User: The target is the pilus assembly protein PilZ from Pseudomonadota: MTIENENTSTSAQPDKRSEHRTPMKCKLKVSHPSIGDQIVTTRDISDGGVFLLTENIPMPPVGTVVQGQVQGMGETAPVLKMKIVRMEPAGIGLKFIS

The starting antibody Fv, numbered sequentially along each chain, is: VH: QVQLQESGPGLVKPSETLSLTCTVSGFSIRHHAWHWVRQAPGKGLEWLGVIEYLGSADYNTPFTSRLTISVDTSKNQFSLKLSSVTAADTAVYYCARLTYSGFDHWGQGTLVTVSS VL: EIVLTQSPDFQSVTPKEKVTITCRASQSVYNNLHWYQQKPDQSPKLLIKHASTLESGIPSRFSGSGSGTDFTLTINSLEAEDAATYYCQQSSALPLTFGQGTKLEIK

Predicted complex (target, then binder):
Amino acid sequence: MTIENENTSTSAQPDKRSEHRTPMKCKLKVSHPSIGDQIVTTRDISDGGVFLLTENIPMPPVGTVVQGQVQGMGETAPVLKMKIVRMEPAGIGLKFIS
Amino acid sequence: QVQLQESGPGLVKPSETLSLTCTVSGFSIRHHAWHWVRQAPGKGLEWLGVIEYLGSADYNTPFTSRLTISVDTSKNQFSLKLSSVTAADTAVYYCARLTYSGFDHWGQGTLVTVSS
Amino acid sequence: EIVLTQSPDFQSVTPKEKVTITCRASQSVYNNLHWYQQKPDQSPKLLIKHASTLESGIPSRFSGSGSGTDFTLTINSLEAEDAATYYCQQSSALPLTFGQGTKLEIK
Repeated sequence: MTIENENTSTSAQPDKRSEHRTPMKCKLKVSHPSIGDQIVTTRDISDGGVFLLTENIPMPPVGTVVQGQVQGMGETAPVLKMKIVRMEPAGIGLKFIS
Repeated sequence: QVQLQESGPGLVKPSETLSLTCTVSGFSIRHHAWHWVRQAPGKGLEWLGVIEYLGSADYNTPFTSRLTISVDTSKNQFSLKLSSVTAADTAVYYCARLTYSGFDHWGQGTLVTVSS
Repeated sequence: EIVLTQSPDFQSVTPKEKVTITCRASQSVYNNLHWYQQKPDQSPKLLIKHASTLESGIPSRFSGSGSGTDFTLTINSLEAEDAATYYCQQSSALPLTFGQGTKLEIK
């Protein structure tokens, strides 16, 4: 255990905190009056947003707020409000709003 | 079928607030997203902002300090207020519905002139 | 902000000829690119949605192609009634943006 080796002292100061998008696949229930309740899979998550895989589900356009709730964590998982800000063929990018 | 209609004063004095309302008929404002777009005389189309039925709005960057878009779902209407207007704000103002497939319905447009 | 640049700004065209208008995006908008026609003193009218899908009621002489950053609106066999200004518009990301427009006139 001895030690901080020279890796630590030379350029061990990593600046790898610039991206906070984590690849993550979990099920999320997305709700909106125009689509009802839809179960989709996340592609990635960050502190401020999420990308949802929705390629076969017609989603509301950018600017729409939807509700999302992570599935499989019981009924106590929080319901989040999210705004669609980006649209791609594979899915939609959303930002969390409070 | 689906119709959007702008209403409001056509003449506004400099430094005052431009106020317009879009009335939607034949379709519930609770769906899709609702936008304001303007066009200065002889110029192109300029996106102003969007609102959705819960009242969350987004504005184009130049307008964030002067523009308020609001919605009244009980009247099936959404509205625009642009404060501190100048002659540069003279334009035809359109309301429009954005769907997954673009702006498929537009109001007829209303000319607002900013003049003393 | 995604900038859309149309070419040309203006074109004078003989009836029955083929017209091509381009739209270039500063970053990918995938297929979220739509085309509108606007005649003098009228509201814009949706022509082509999602780069290549013809809107209902639009004559088949209109077509669109492209994806990503480069898009084309084509009018096969121009009619006199097609004299108008044409705009591309992206719905891939907020803020929404329009191209600067292309005015077509009949010779």

Advisor: The structures here are computed, so every effect on binding is a prediction rather than a measurement.

User: What does T to Y at VH position 99 do?

Advisor: It is predicted to be harmless, and the start remains the incumbent. Threonine only grazes target P61, and tyrosine finds no steady partner. Contacts from VH H31 and Y53 to target P33 disappear at no evident cost.

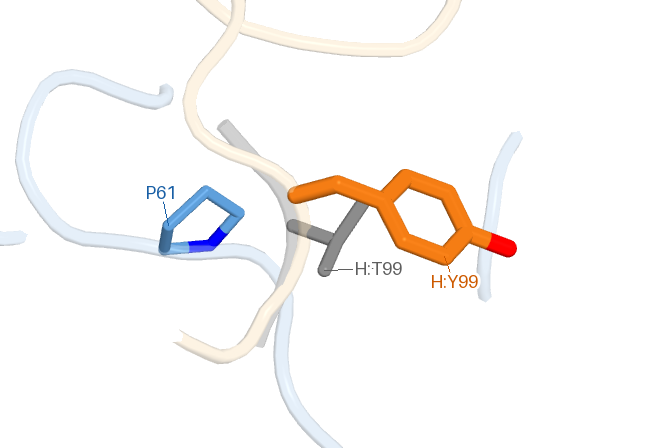
T to Y at VH position 99 near target P61, with the old side chain gray, the new one orange and target residues blue. Only one of the repeated predictions is pictured each time, with dashes for its possible hydrogen bonds; only those that persist from model to model count as bonds in the text.

User: And E to L at VH position 52?

Advisor: That is a large predicted loss. Glutamate rests against target T64 and V65, whereas the leucine variant cannot be placed reliably. The position may need a polar group, though there are no new contacts to judge by.

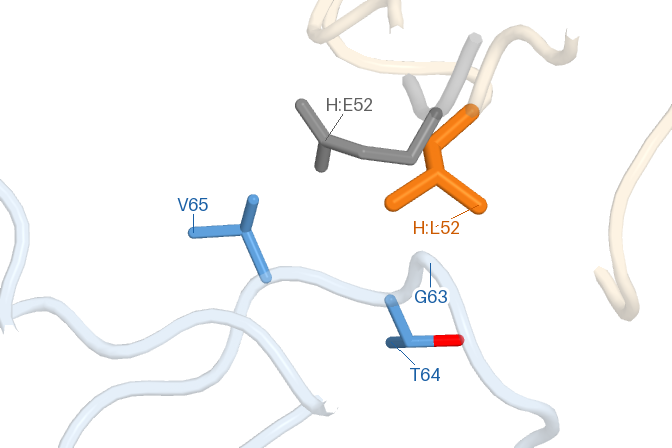
E to L at VH position 52, with target G63, T64 and V65.

User: What about Y to R at VH position 100?

Advisor: A large predicted gain makes this variant the incumbent. Tyrosine merely brushes target M59, P61 and M87, while arginine lies against P58 and M59 and hydrogen-bonds to the M59 backbone. Its flexible chain probably settles onto this nonpolar patch more easily than the bulky ring.

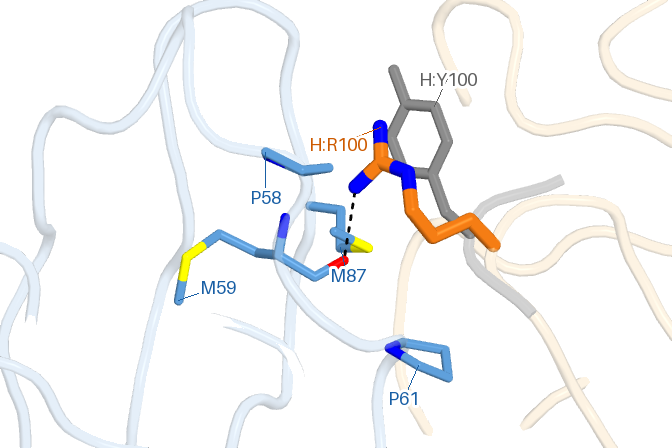
Y to R at VH position 100, with target P58, M59, P61 and M87.

User: How does Y to K at VL position 30 fare?

Advisor: It is predicted to be very harmful, so tyrosine stays. The ring covers target E88 and P89, but lysine keeps only P89 and forms no salt bridge with E88. VL N32 also loses its hydrogen bond to the target M87 backbone. A flat surface may matter more here than opposite charge.

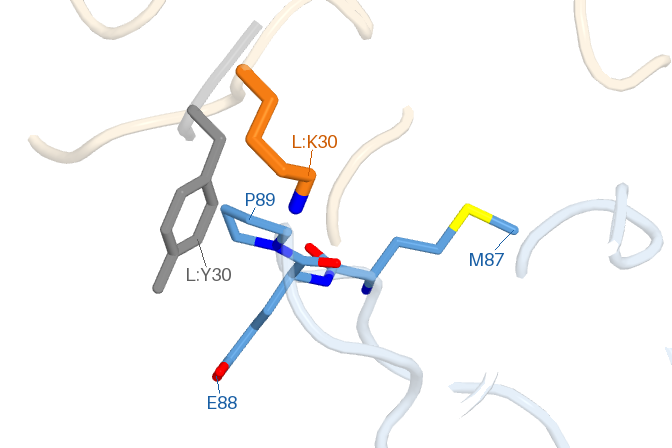
Y to K at VL position 30, with target M87, E88 and P89.

User: What happens with L to W at VL position 94?

Advisor: The result is a predicted loss. Tryptophan retains leucine's contact with target V62 and backbone hydrogen bond to V85, and adds packing against G63 and V85. However, the binder shifts. Despite new contacts elsewhere, VH S56 loses its hydrogen bond to target K83, and VH D58 its salt bridge to target K95. The extra bulk seems to displace these pairings.

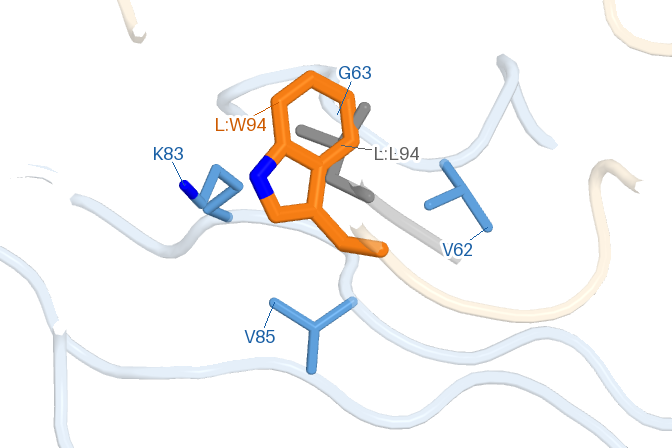
L to W at VL position 94, with the old binder overlaid on the new pose beside target V62, G63, K83 and V85.

User: And R to P at VH position 100?

Advisor: This mutation is predicted to be harmless, and the incumbent keeps arginine. Proline trades the contacts with target P58 and M59, hydrogen bond included, for packing against P61, while VH H31 and Y53 regain target S34 and P33, respectively. That hydrogen bond thus looks dispensable.

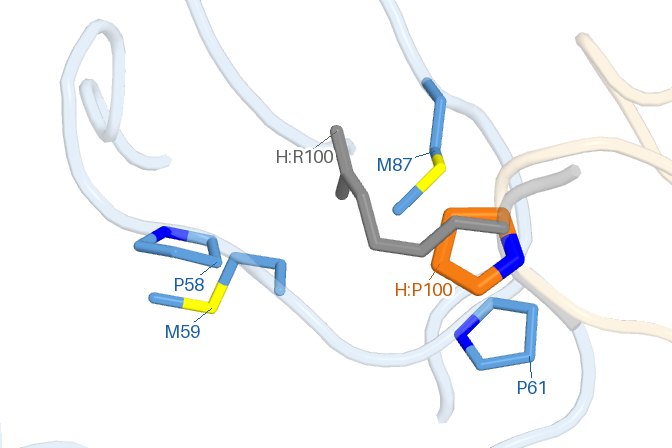
R to P at VH position 100, with target P58, M59, P61 and M87.

User: What does A to Y at VH position 33 do?

Advisor: It brings a large predicted loss. Alanine sits just within reach of target V62, G63 and T64, and tyrosine presses against P61 and T64. Added contact does not itself explain the loss, but the space may be too tight for a ring.

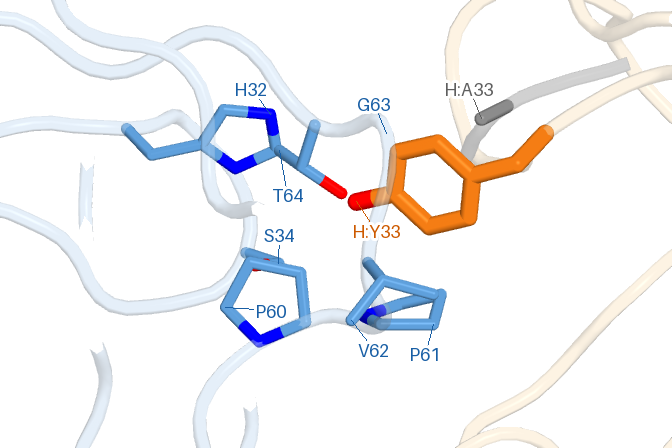
A to Y at VH position 33, with target H32, S34 and P60 through T64.

User: How about L to V at VH position 98?

Advisor: Valine is predicted to be harmful. Leucine lies against target P61, which valine hardly reaches. Both are hydrophobic, so length is the likely difference.

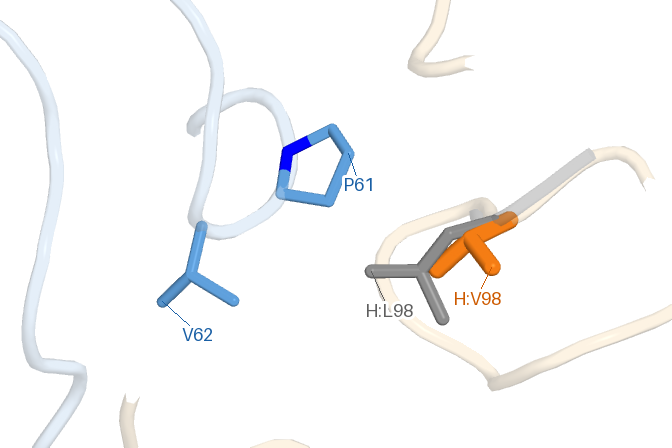
L to V at VH position 98, with target P61 and V62.

User: And N to Y at VL position 32?

Advisor: This is predicted to be helpful and joins VH R100 in the incumbent. Asparagine offers a hydrogen bond to the target M87 backbone. Tyrosine bonds to the E88 backbone instead and packs against both residues, while VL L94 gains packing with target V85. The ring plausibly buries more surface while preserving a polar anchor.

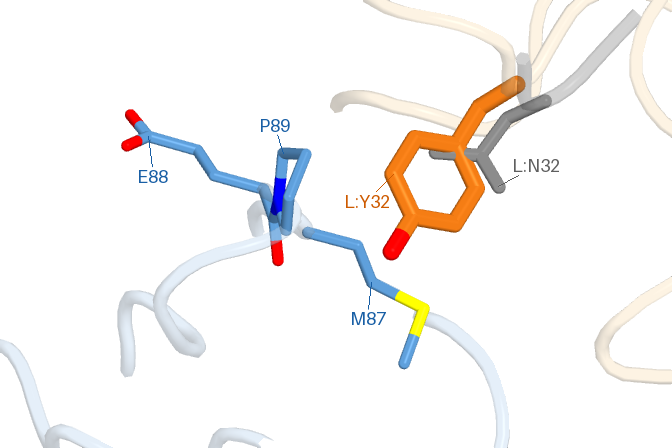
N to Y at VL position 32, with target M87, E88 and P89.

User: What about R to I at VH position 100?

Advisor: Little change is predicted, so arginine stays. Isoleucine leans on target M87 instead of P58 and M59, and VL Y32 loses its hydrogen bond to target E88. The new hydrophobic contact may offset what is given up.

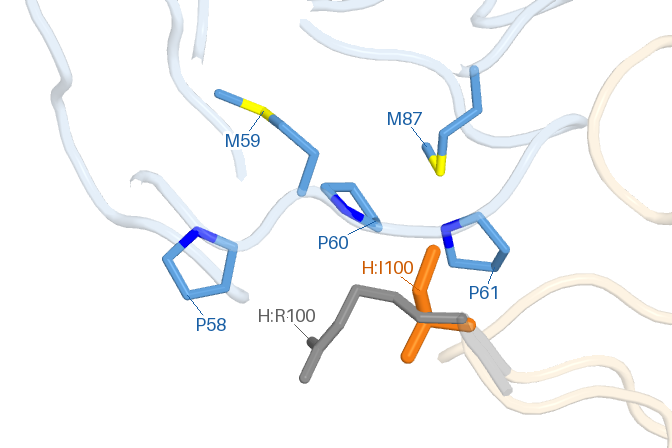
R to I at VH position 100, with target P58 through P61 and M87.

User: How does R to P at VH position 100 fare alongside VL Y32?

Advisor: It is again predicted to be harmless, leaving the incumbent in place. Contact moves from target P58 and M59 to P60 and P61, and VH H31 picks up target P33. The patch appears to accept several ways of packing.

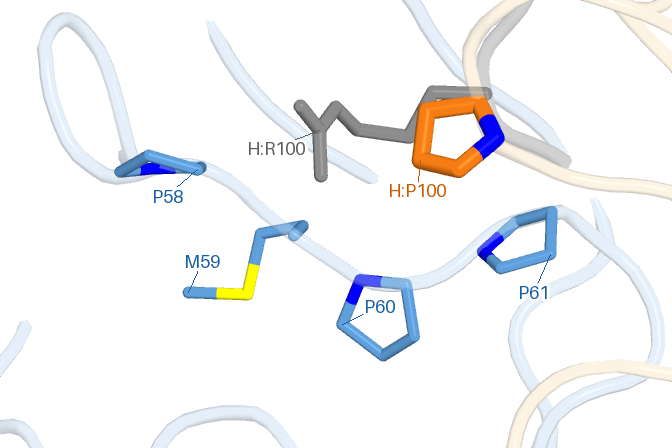
R to P at VH position 100, with target P58 through P61.

User: What happens with E to D at VH position 52?

Advisor: It gives a predicted gain and is carried forward. Both acids touch target V65, and the only addition is VH H31 meeting target P33, so the contacts explain little. Given the leucine result, the site may favor an acid, with the shorter one fitting more comfortably.

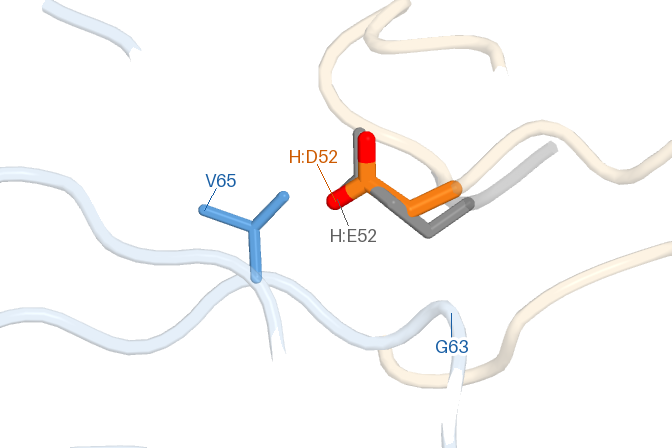
E to D at VH position 52, with target G63 and V65.

User: And R to Y at VH position 100?

Advisor: Restoring tyrosine is predicted to be harmful. Arginine's packing against target P58 and M59 gives way to glancing contact with M59 and P61. Arginine, proline and isoleucine each find a firm resting place nearby, which may be what tyrosine lacks.

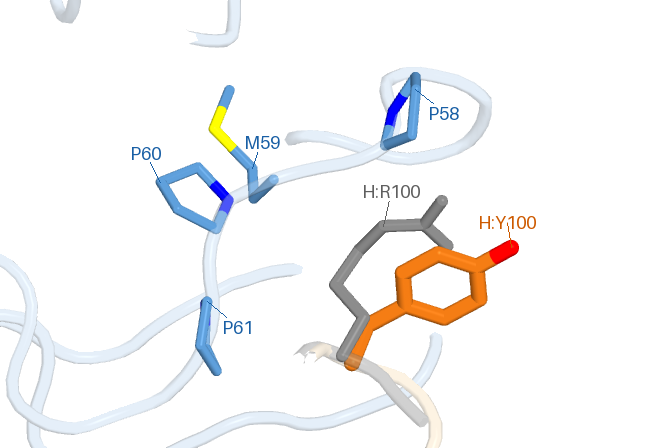
R to Y at VH position 100, with target P58 through P61.

User: What does Y to M at VL position 30 do?

Advisor: The predicted loss is large. Methionine touches target E88 and P89, as tyrosine does, and also M87. Yet VL Y32 loses both its packing and its hydrogen bond with target E88, and VH H31 leaves target P33. Lysine also disturbs VL position 32, suggesting that the ring supports this neighbor.

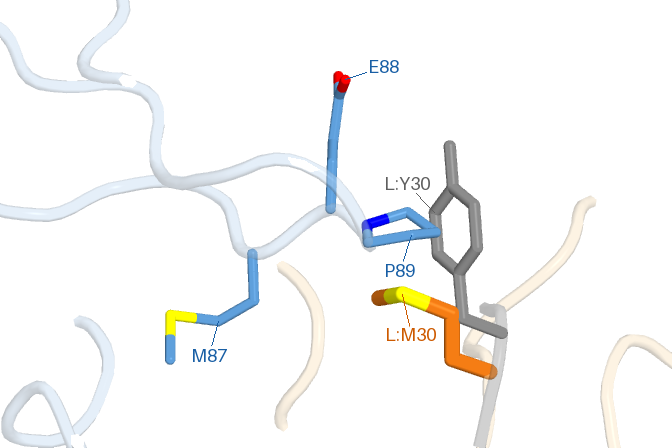
Y to M at VL position 30, with target M87, E88 and P89.

User: How about R to P at VH position 100 with VH D52 present?

Advisor: The prediction is neutral, and arginine is kept. Proline rests on target P61 in place of P58 and M59, apparently an even exchange in this background too.

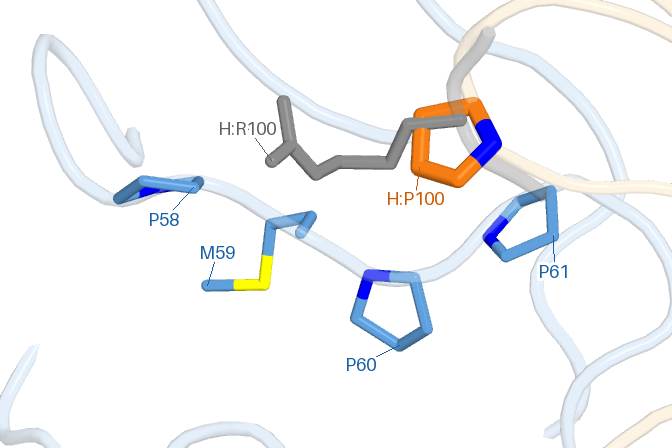
R to P at VH position 100, beside target P58 through P61.

User: And Y to F at VL position 30?

Advisor: Phenylalanine is predicted to be harmless, and the incumbent stands. Both rings cover target E88 and P89. Set beside lysine and methionine, this suggests that the aromatic ring matters and the hydroxyl adds little.

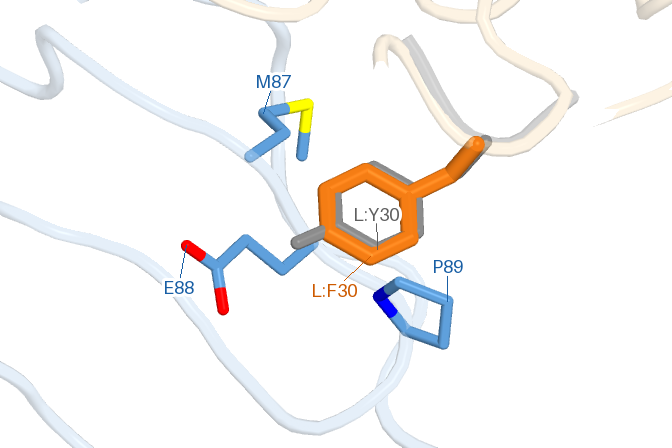
Y to F at VL position 30, with target M87, E88 and P89.

User: Which design ranks best overall?

Advisor: It combines Y to R at VH position 100, N to Y at VL position 32 and E to D at VH position 52, for a large predicted gain over the start and a confidently modeled interface. Its sequence is: VH: QVQLQESGPGLVKPSETLSLTCTVSGFSIRHHAWHWVRQAPGKGLEWLGVIDYLGSADYNTPFTSRLTISVDTSKNQFSLKLSSVTAADTAVYYCARLTRSGFDHWGQGTLVTVSS VL: EIVLTQSPDFQSVTPKEKVTITCRASQSVYNYLHWYQQKPDQSPKLLIKHASTLESGIPSRFSGSGSGTDFTLTINSLEAEDAATYYCQQSSALPLTFGQGTKLEIK

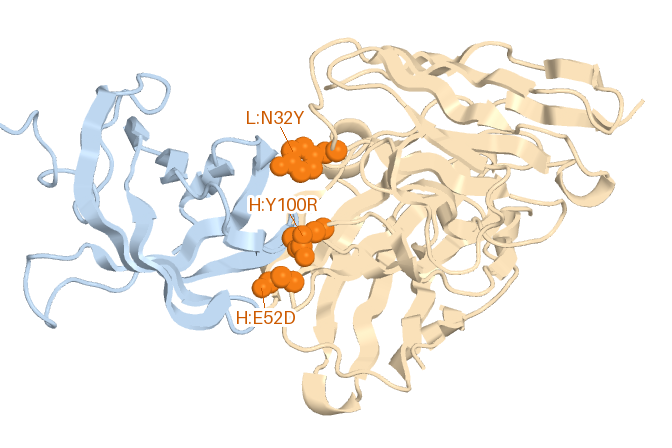
The final complex, with the target pale blue, the binder pale orange and side chains that differ from the start as orange spheres.

User: What does this target want from a binder?

Advisor: The predictions favor aromatic rings against target M87, E88 and P89: tyrosine or phenylalanine at VL position 30 and tyrosine at VL position 32. Around target P58 through P61, they favor leucine's reach at VH position 98 and steady packing from arginine, proline or isoleucine at VH position 100. Beside target V65, aspartate leads the residues tried at VH position 52.

The modeled interface also rests on backbone hydrogen bonds from VL S92 and L94 to target M87 and V85, respectively, and on salt bridges from VH D58 to target K83 and K95, though no variant isolates their worth.

The predictions argue against tyrosine at VH positions 33 and 100, leucine at VH position 52, valine at VH position 98, tryptophan at VL position 94, and flexible chains in place of the ring at VL position 30.